The target is a DUF2059 domain-containing protein from Candidatus Daviesbacteria.

Target sequence: MDQKITAYLNSLVAEVFSSPQFAQIPQEQKSAWVEKINNYLNGVVIDTVIDSLTPEQINVIKDLPPDSQEMEDKIEEFASTQPLLAQDLEKQLNQAVANIKQNPQLLS

Starting minibinder: MSRAQLQLLAFLLAVLAALPGAEEDPEIKAAVEEIEEILSKYPPEFVAELKRENRKEFADRKYKKAGIPPPKNN

Structure prediction before any mutation:
């Protein structure tokens, strides 16, 4: 329990801001960029989960109403079968930061 | 804390709490407990909205992965 997940996520955001492309952003714009970075990271997490699913699992979900509880239940059910997903999430989040630093246009 | 980060935390909670061995992995267990505490401080309808937006985003992205064109306007 020594590292909080919010501390980890905030360190990812800080790493993006450490790059030269972001050093020139005015302070008053930083909160908008933080929002964009967190939105991007959320997409990375979602994509990682989708990529972990088999074609059969995708077929189950593809016809479910997108804002339904059944869809959420199925996402959780299928994630429960993926023992390495937590490690993959960390890997993909770290890679996402590296990608943003190389190409800030990913946030647009 | 930004809305986008809260939405990210809500999705992570759903996934991490479901993982096999989550109760036995101290890092995952600690993350789940931290997120539950954070979200408990917000109105339940606000957290529900974050979860609905996560499901919508998941659906949009699954269309891309399945090769189905994204819905243009539902």
């Amino acid at each position: 329990m020594d590292q909080k997940i919010t501390a980890y996520l905030n360190s990812l955001v800080a790493e993006v801001f450490s790059s030269p492309q972001f050093a020139q952003i005015p302070q008053e714009q930083k909160s908008a960029w933080v929002e964009k970075i967190n939105n991007y990271l959320n997409g990375v997490v979602i994509d990682t989960v989708i990529d972990s699913l088999t074609p059969e699992q995708i077929n189950v979900i593809k016809d479910l109403p997108p804002d339904s509880q059944e869809m959420e239940d199925k996402i959780e059910e299928f994630a429960s079968t993926q023992p390495l997903l937590a490690q993959d999430l960390e890997k993909q989040l770290n890679q996402a930061v590296a990608n943003i630093k190389q190409n800030p246009q990913l946030l647009s | 804390m930004s809305r986008a980060q809260l939405q990210l935390l809500a999705f992570l909670l759903a996934v991490l709490a479901a993982l096999p061995g989550a109760e036995e992995d101290p890092e995952i267990k600690a993350a789940v407990e931290e997120i539950e505490e954070i979200l408990s401080k917000y109105p339940p309808e606000f957290v529900a909205e974050l979860k609905r937006e996560n499901r919508k985003e998941f659906a949009d992205r699954k269309y891309k992965k399945a090769g189905i064109p994204p819905p243009k306007n539902n």

All structures and binding effects here are model predictions, not experimental findings.

## Variant 1: four scattered edits

Problem: The starting design is our template, the design to beat. Binder Ala18 touches target Glu76, Pro20 rests on target Ser80, Gln82 and Pro83, and Ile28 grazes target Ala86. Binder Arg55 salt-bridges target Glu72 and hydrogen-bonds the backbone of target Asp67 and Ser68. Would you expect A18S+P20L+I28M+R55M to help engagement?

Solution: No, it is predicted to hinder it. Binder Leu20 finds no steady partner and Met55 cannot make arginine's polar bonds; either loss could be responsible.

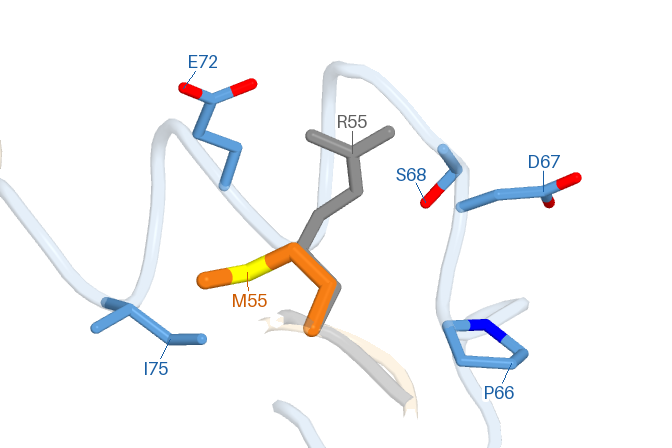
R55M near target Asp67, Ser68 and Glu72, with the old side chain gray, the new orange and target residues blue. Each close-up shows one of several predicted models, with close polar atoms joined by dashes; only those that persist from model to model count as bonds in the text.

## Variant 2: positions 34 and 62

Problem: Binder Glu34 hydrogen-bonds the backbone of target Ile5 and Thr6, while binder Lys62 touches target Ile61, Lys62 and Met71. Would E34A+K62Y beat the template?

Solution: Probably not; they are predicted to be even. Binder Ala34 loses the hydrogen bonds while Tyr62 reaches target Ile50, so the effects may cancel.

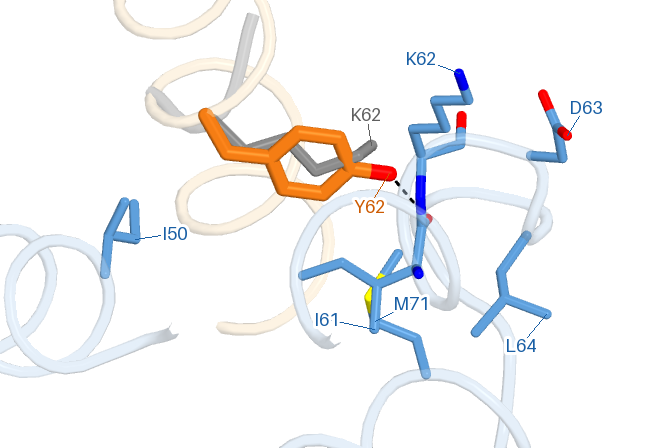
K62Y beside target Ile50, Ile61 and Lys62.

## Variant 3: around the rim

Problem: Binder Ala14 touches target Glu76, Ile28 and Lys51 brush target Ala86 and Glu72 respectively, and Asn74 has no steady partner. Does A14P+I28L+K51R+N74Q impair binding?

Solution: No, predicted binding is intact. Binder Arg51 salt-bridges target Glu72, but helix 1, now carrying a proline, loses some packing.

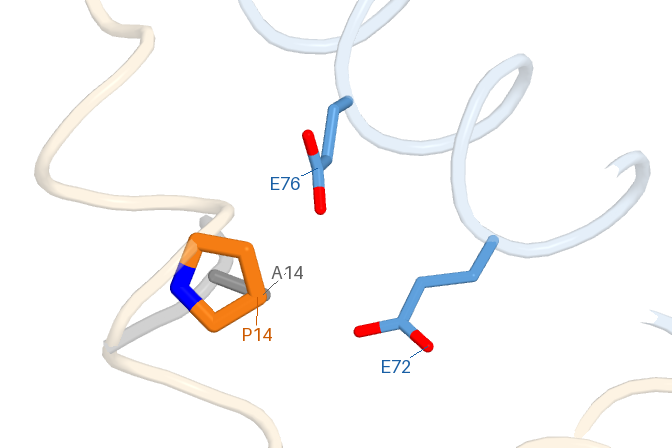
A14P near target Glu72 and Glu76.

## Variant 4: positions 3 and 34

Problem: Binder Arg3 skims target Glu35, and binder Glu34 bonds to target Ile5 and Thr6. With R3K+E34L, would this be a poorer binder?

Solution: Yes, a much poorer one in the model. Binder Leu34 touches target Gln3 and Ile5 but cannot accept hydrogen bonds. That seems a likelier cause than the conservative R3K.

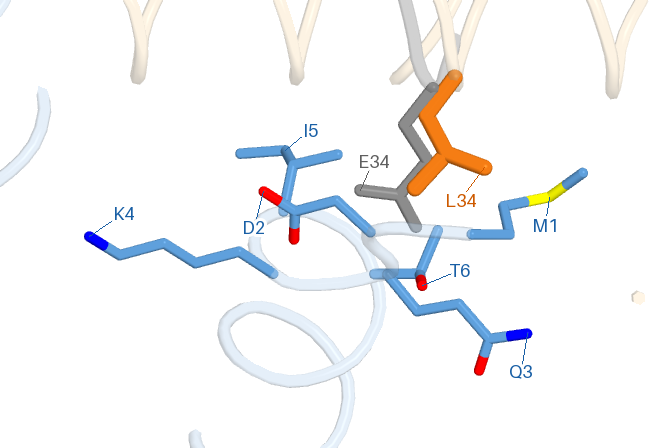
E34L beside target Gln3, Ile5 and Thr6.

## Variant 5: position 59

Problem: Binder Ala59 lies against target Pro66 and Met71. Following A59G, how does binding compare with the template's?

Solution: It is predicted to be comparable. Glycine barely reaches either residue, suggesting that alanine's methyl group contributes little.

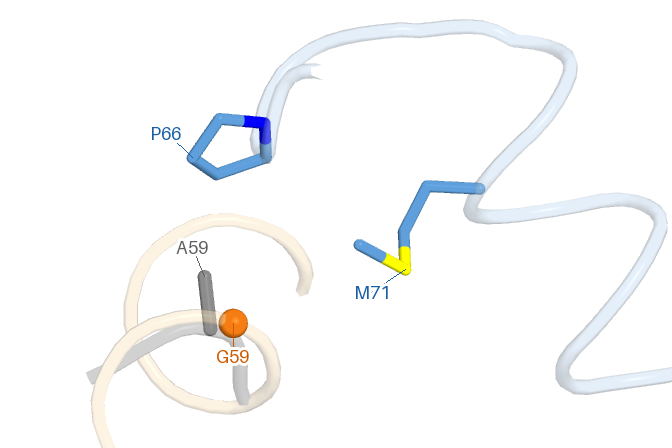
A59G near target Pro66 and Met71.

## Variant 6: position 62

Problem: Binder Lys62 sits against target Ile61, Lys62 and Met71. Would you expect K62Y alone to help?

Solution: Yes, it is predicted to help, and becomes the template. Tyrosine trades target Met71 for Ile50. Its ring probably suits this greasy patch, and it removes a positive charge beside target Lys62. By inference, E34A cancelled this gain in variant 2.

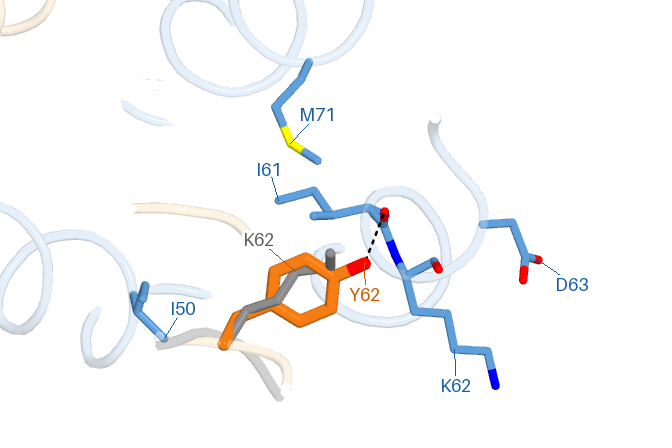
K62Y among target Ile50, Ile61, Lys62 and Met71.

## Variant 7: helices 2 and 3

Problem: Binder Glu27 bonds to target Met1, Glu34 to target Ile5 and Thr6, and Arg55 to target Asp67, Ser68 and Glu72. Binder Phe58 nestles among target Ile46, Val49, Ile50, Ile61, Met71 and Ile75. Would E27R+E34Y+R55N+F58W beat the template?

Solution: No, it is predicted to fall far short. The backbone bonds from binder positions 27, 34 and 55 vanish with the salt bridge, and Trp58 misses target Val49 and Met71. No single edit can be blamed.

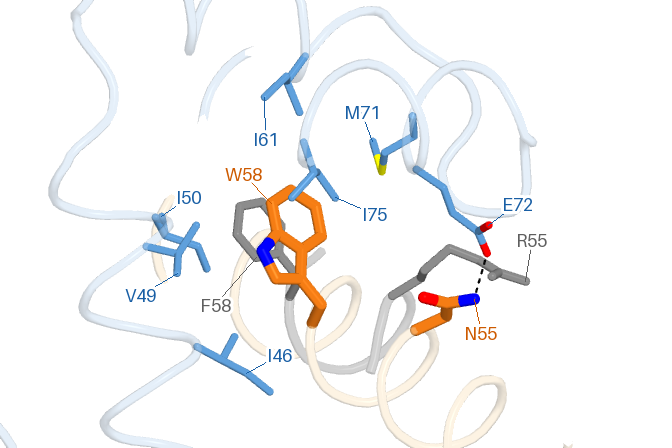
F58W and R55N near target Ile46, Ile50, Glu72 and Ile75.

## Variant 8: positions 54 and 58

Problem: Binder Asn54 hydrogen-bonds target Asn42, and binder Phe58 fills the hydrophobic pocket around target Ile50. Does N54H+F58L impair binding?

Solution: Yes, predicted binding suffers. Binder His54 touches target Ile46 but drops the hydrogen bond. The smaller Leu58 loses target Ile46, Val49, Ile61 and Met71, probably underfilling the pocket.

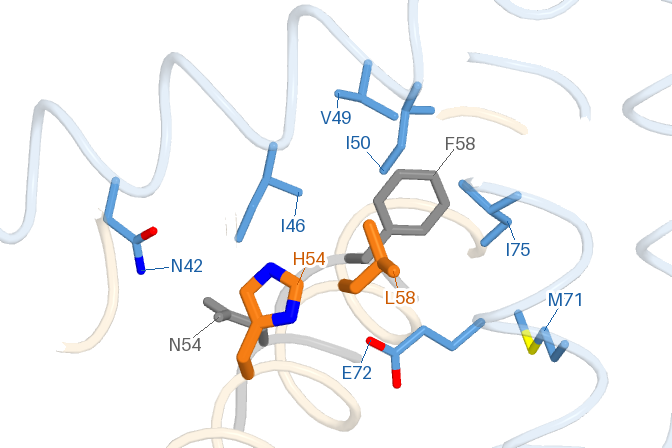
F58L and N54H near target Asn42, Ile46, Ile50 and Ile75.

## Variant 9: position 63

Problem: Binder Tyr63 grazes target Lys62, Leu64 and Pro66. Suppose Y63L were present: would binding weaken?

Solution: No, it is modelled as about equal. Leucine makes no steady contact, but there was apparently little to lose.

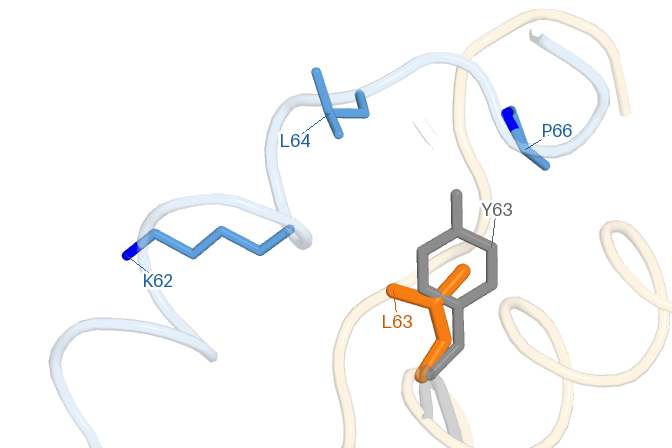
Y63L near target Lys62, Leu64 and Pro66.

## Variant 10: position 27

Problem: Binder Glu27 hydrogen-bonds the backbone of target Met1. Following E27A, how does the binder compare?

Solution: It is predicted to bind comparably, despite losing that bond. Chain ends are often mobile, which may make them weak anchors.

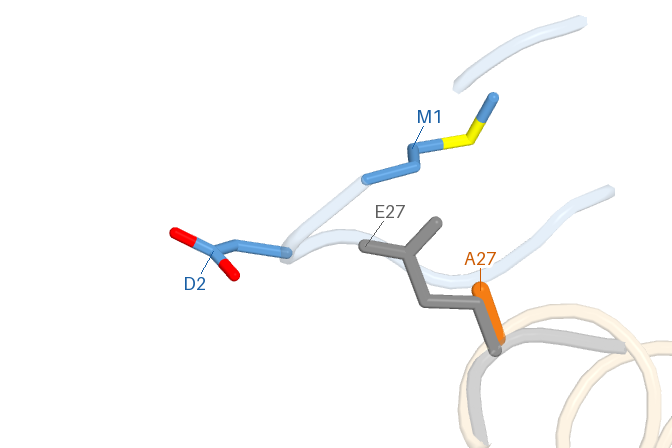
E27A near target Met1 and Asp2.

## Variant 11: both ends of the binder

Problem: Binder Ala4 fits against target Glu35, Asn38 and Asn39, and Leu19 against target Leu85 and Ala86. Binder Asn54 bonds to target Asn42, and Arg55 pairs with target Glu72. Would you expect A4E+L19V+N54A+R55Y to help?

Solution: No, engagement is predicted to worsen. Binder Glu4 brings a like charge near target Glu35, Val19 loses target Ala86, and Ala54 cannot bond. Binder Tyr55 gains a hydrogen bond to target Glu76 but forfeits the salt bridge. Any of these changes could contribute.

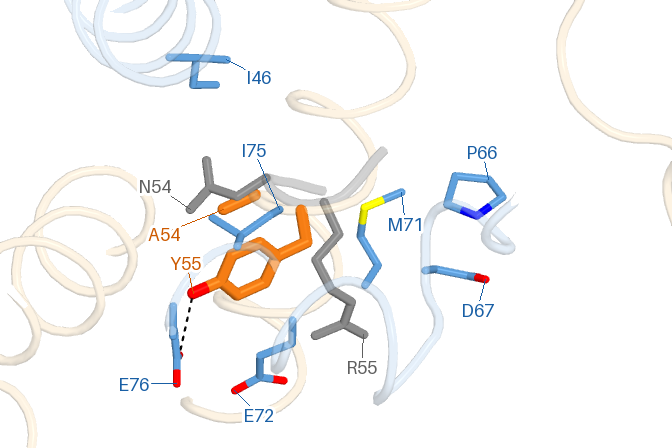
R55Y and N54A near target Ile46, Glu72, Ile75 and Glu76.

## Variant 12: the first loop and its neighbors

Problem: Binder Leu16 brushes target Ile5, Ala86 and Leu89, and Pro20 sits on target Ser80, Gln82 and Pro83. Binder Glu27 and Ile35 touch target Met1 and Ile5 respectively. Would L16M+P20D+E27D+I35W outdo the template?

Solution: No, it is predicted to trail badly. Binder Asp20 and Asp27 lose contact, while the bulky Trp35 still touches only target Ile5. Since E27A was tolerated, losing proline's fit or crowding from tryptophan seems more likely to matter.

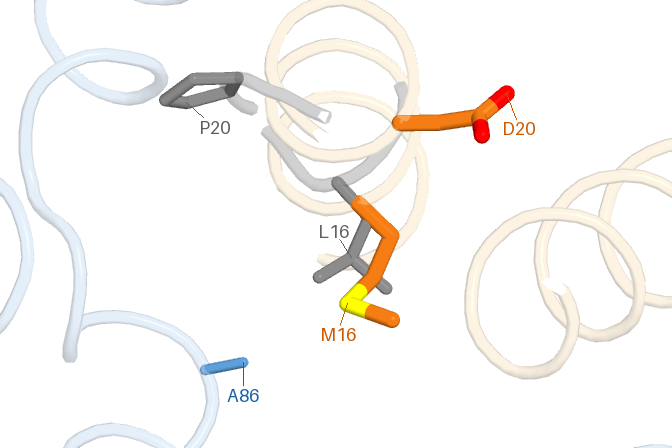
P20D and L16M near target Ala86, with the old binder overlaid on the new pose.

## Variant 13: positions 15 and 56

Problem: Binder Val15 contacts target Val49 and Leu85, and binder Lys56 skims target Asp67. Does V15I+K56I impair binding?

Solution: No, predicted binding holds. Binder Ile15 adds target Ala79 and Ile56 leans on target Asp67, but small packing losses at binder Arg55 and Phe58 may offset this.

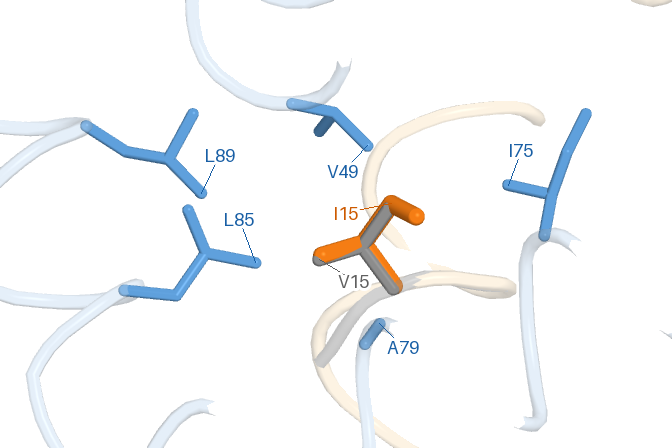
V15I among target Val49, Ala79 and Leu85.

## Variant 14: position 68

Problem: Binder Ile68, in the tail, has no steady target contact. Would I68D make a poorer binder?

Solution: No, the prediction is about as good as before. Aspartate also stays clear of the target, so its charge probably matters little.

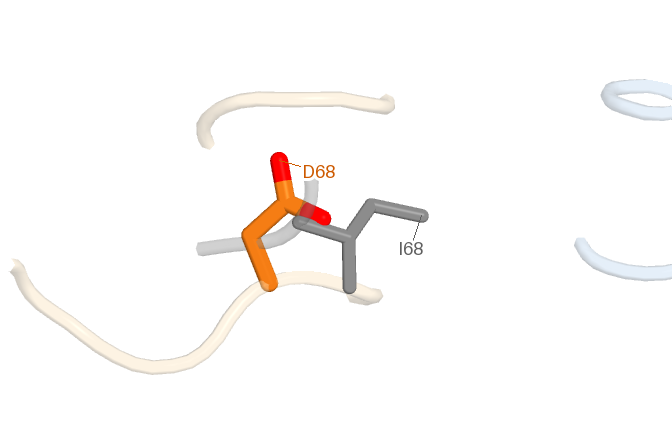
I68D, with the old binder overlaid on the new pose and no target residue close enough to draw.

## Variant 15: positions 7 and 66

Problem: Binder Gln7 barely reaches target Asn42, and binder Ala66 has no steady partner. Following Q7Y+A66Y, how does the binder compare?

Solution: It is predicted to bind better and becomes the template. Binder Tyr66 covers target Ile50 and Ile58 and hydrogen-bonds the Ile50 backbone. Binder Tyr7 stays marginal, so Tyr66 is the likelier contributor, though it is not tested alone.

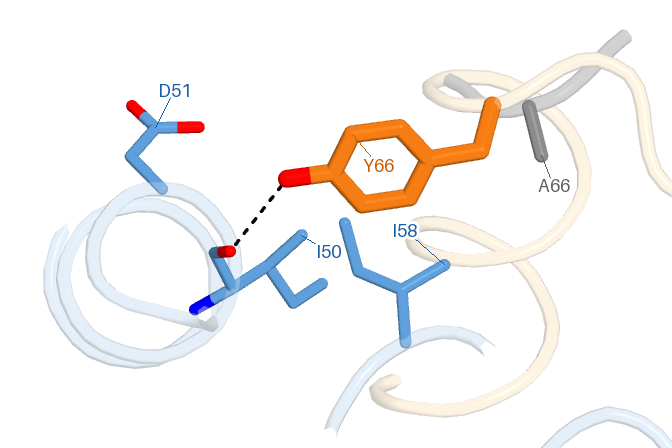
A66Y beside target Ile50, Asp51 and Ile58.

## Variant 16: mostly helix 1

Problem: Binder Tyr7 grazes target Asn42, and Leu8 contacts target Leu9, Leu41, Asn42 and Val45. Binder Ala14 now only skims target Glu76, and Asn73 has no steady partner. Would you expect Y7R+L8A+A14L+N73K to help?

Solution: Yes, it is predicted to help, and all four edits enter the template. Binder Arg7 hydrogen-bonds target Asn39, and Leu14 spans target Glu72, Ile75 and Glu76. These gains may outweigh Ala8 retaining only target Asn42. Binder Lys73 stays uninvolved.

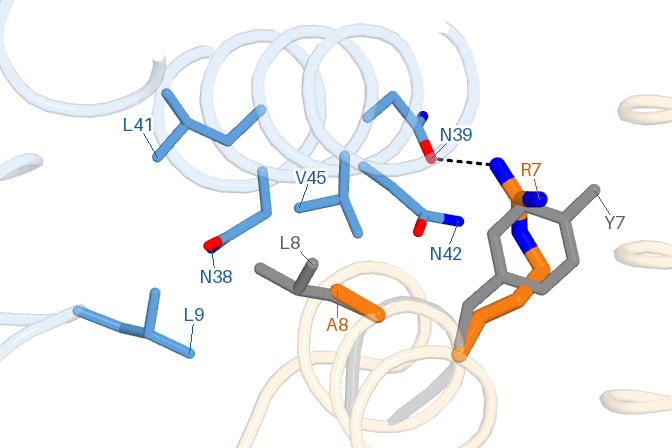
L8A and Y7R near target Leu9, Asn39, Asn42 and Val45.

## Variant 17: positions 14 and 34

Problem: Binder Leu14 lies across target Glu72, Ile75 and Glu76, and binder Glu34 bonds to target Ile5 and Thr6. Would L14M+E34S beat the template?

Solution: No, predicted binding is far worse. Binder Met14 keeps the same partners, so suspicion falls on Ser34, apparently too short to make glutamate's hydrogen bonds.

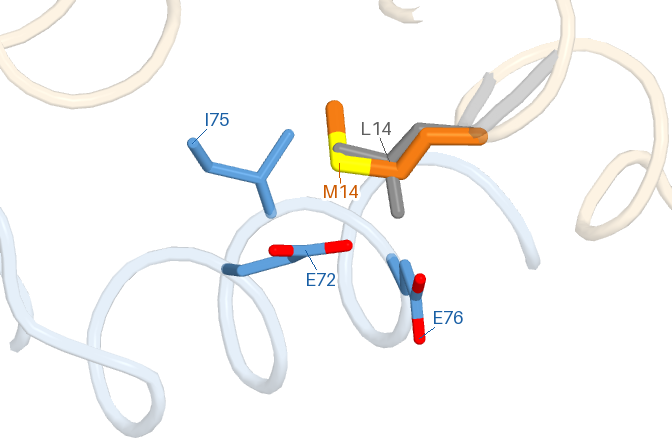
L14M against target Glu72, Ile75 and Glu76.

## Variant 18: positions 58 and 66

Problem: Binder Phe58 occupies the hydrophobic pocket, and binder Tyr66 covers target Ile50 and Ile58. Does F58W+Y66M impair binding?

Solution: Yes, in the model it does. Binder Trp58 swaps target Ile61 for Leu53, and Met66 loses both packing and hydrogen bonding with target Ile50. An oversized ring, the missing tyrosine or both may be responsible.

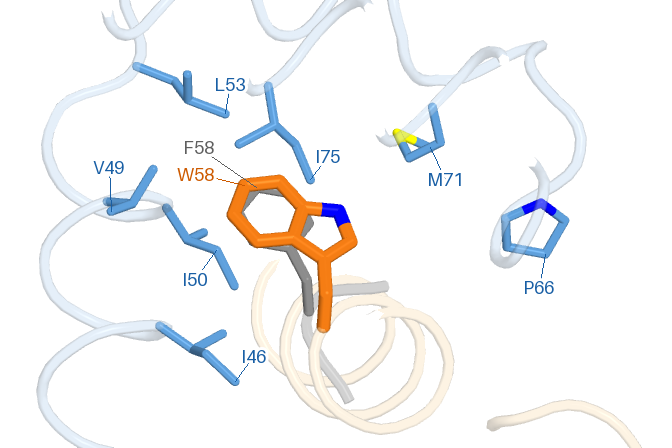
F58W among target Ile46, Val49, Ile50, Leu53, Met71 and Ile75.

## What this target wants

The best design is variant 16, carrying Q7R+L8A+A14L+K62Y+A66Y+N73K relative to the start. Its predicted binding is far better, and its interface is confidently modelled.

Final sequence: MSRAQLRALAFLLLVLAALPGAEEDPEIKAAVEEIEEILSKYPPEFVAELKRENRKEFADRYYKKYGIPPPKKN

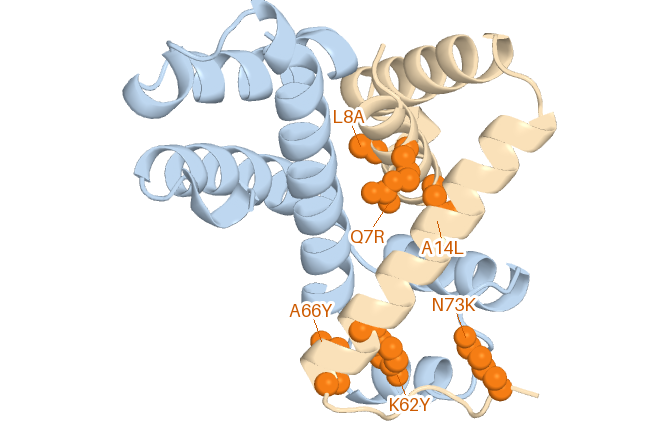
The final complex, with the target pale blue, the binder pale orange and side chains that differ from the start as orange spheres.

The predictions favor a hydrophobic center, with binder Phe11, Val15 and Phe58 covering the surface around target Val49. They favor extending it with tyrosines at binder positions 62 and 66, whose rings cover target Ile50 and Ile58, though only K62Y helps in a test on its own. Binder Arg7 and Leu14 arrive together in an improved design.

Around that center, the predictions favor keeping binder Glu34 for the backbone of target Ile5 and Thr6, Arg55 for target Glu72 and the loop before it, Asn54 for target Asn42, and Pro20 against target Pro83. Binder positions 27, 59, 63 and 68 tolerate the single edits tried.

The modelled results argue against resizing binder Phe58, replacing its polar anchors with side chains that cannot make the same bonds, or placing an acid near target Glu35. These warnings are inferences, since each comes from variants with several edits.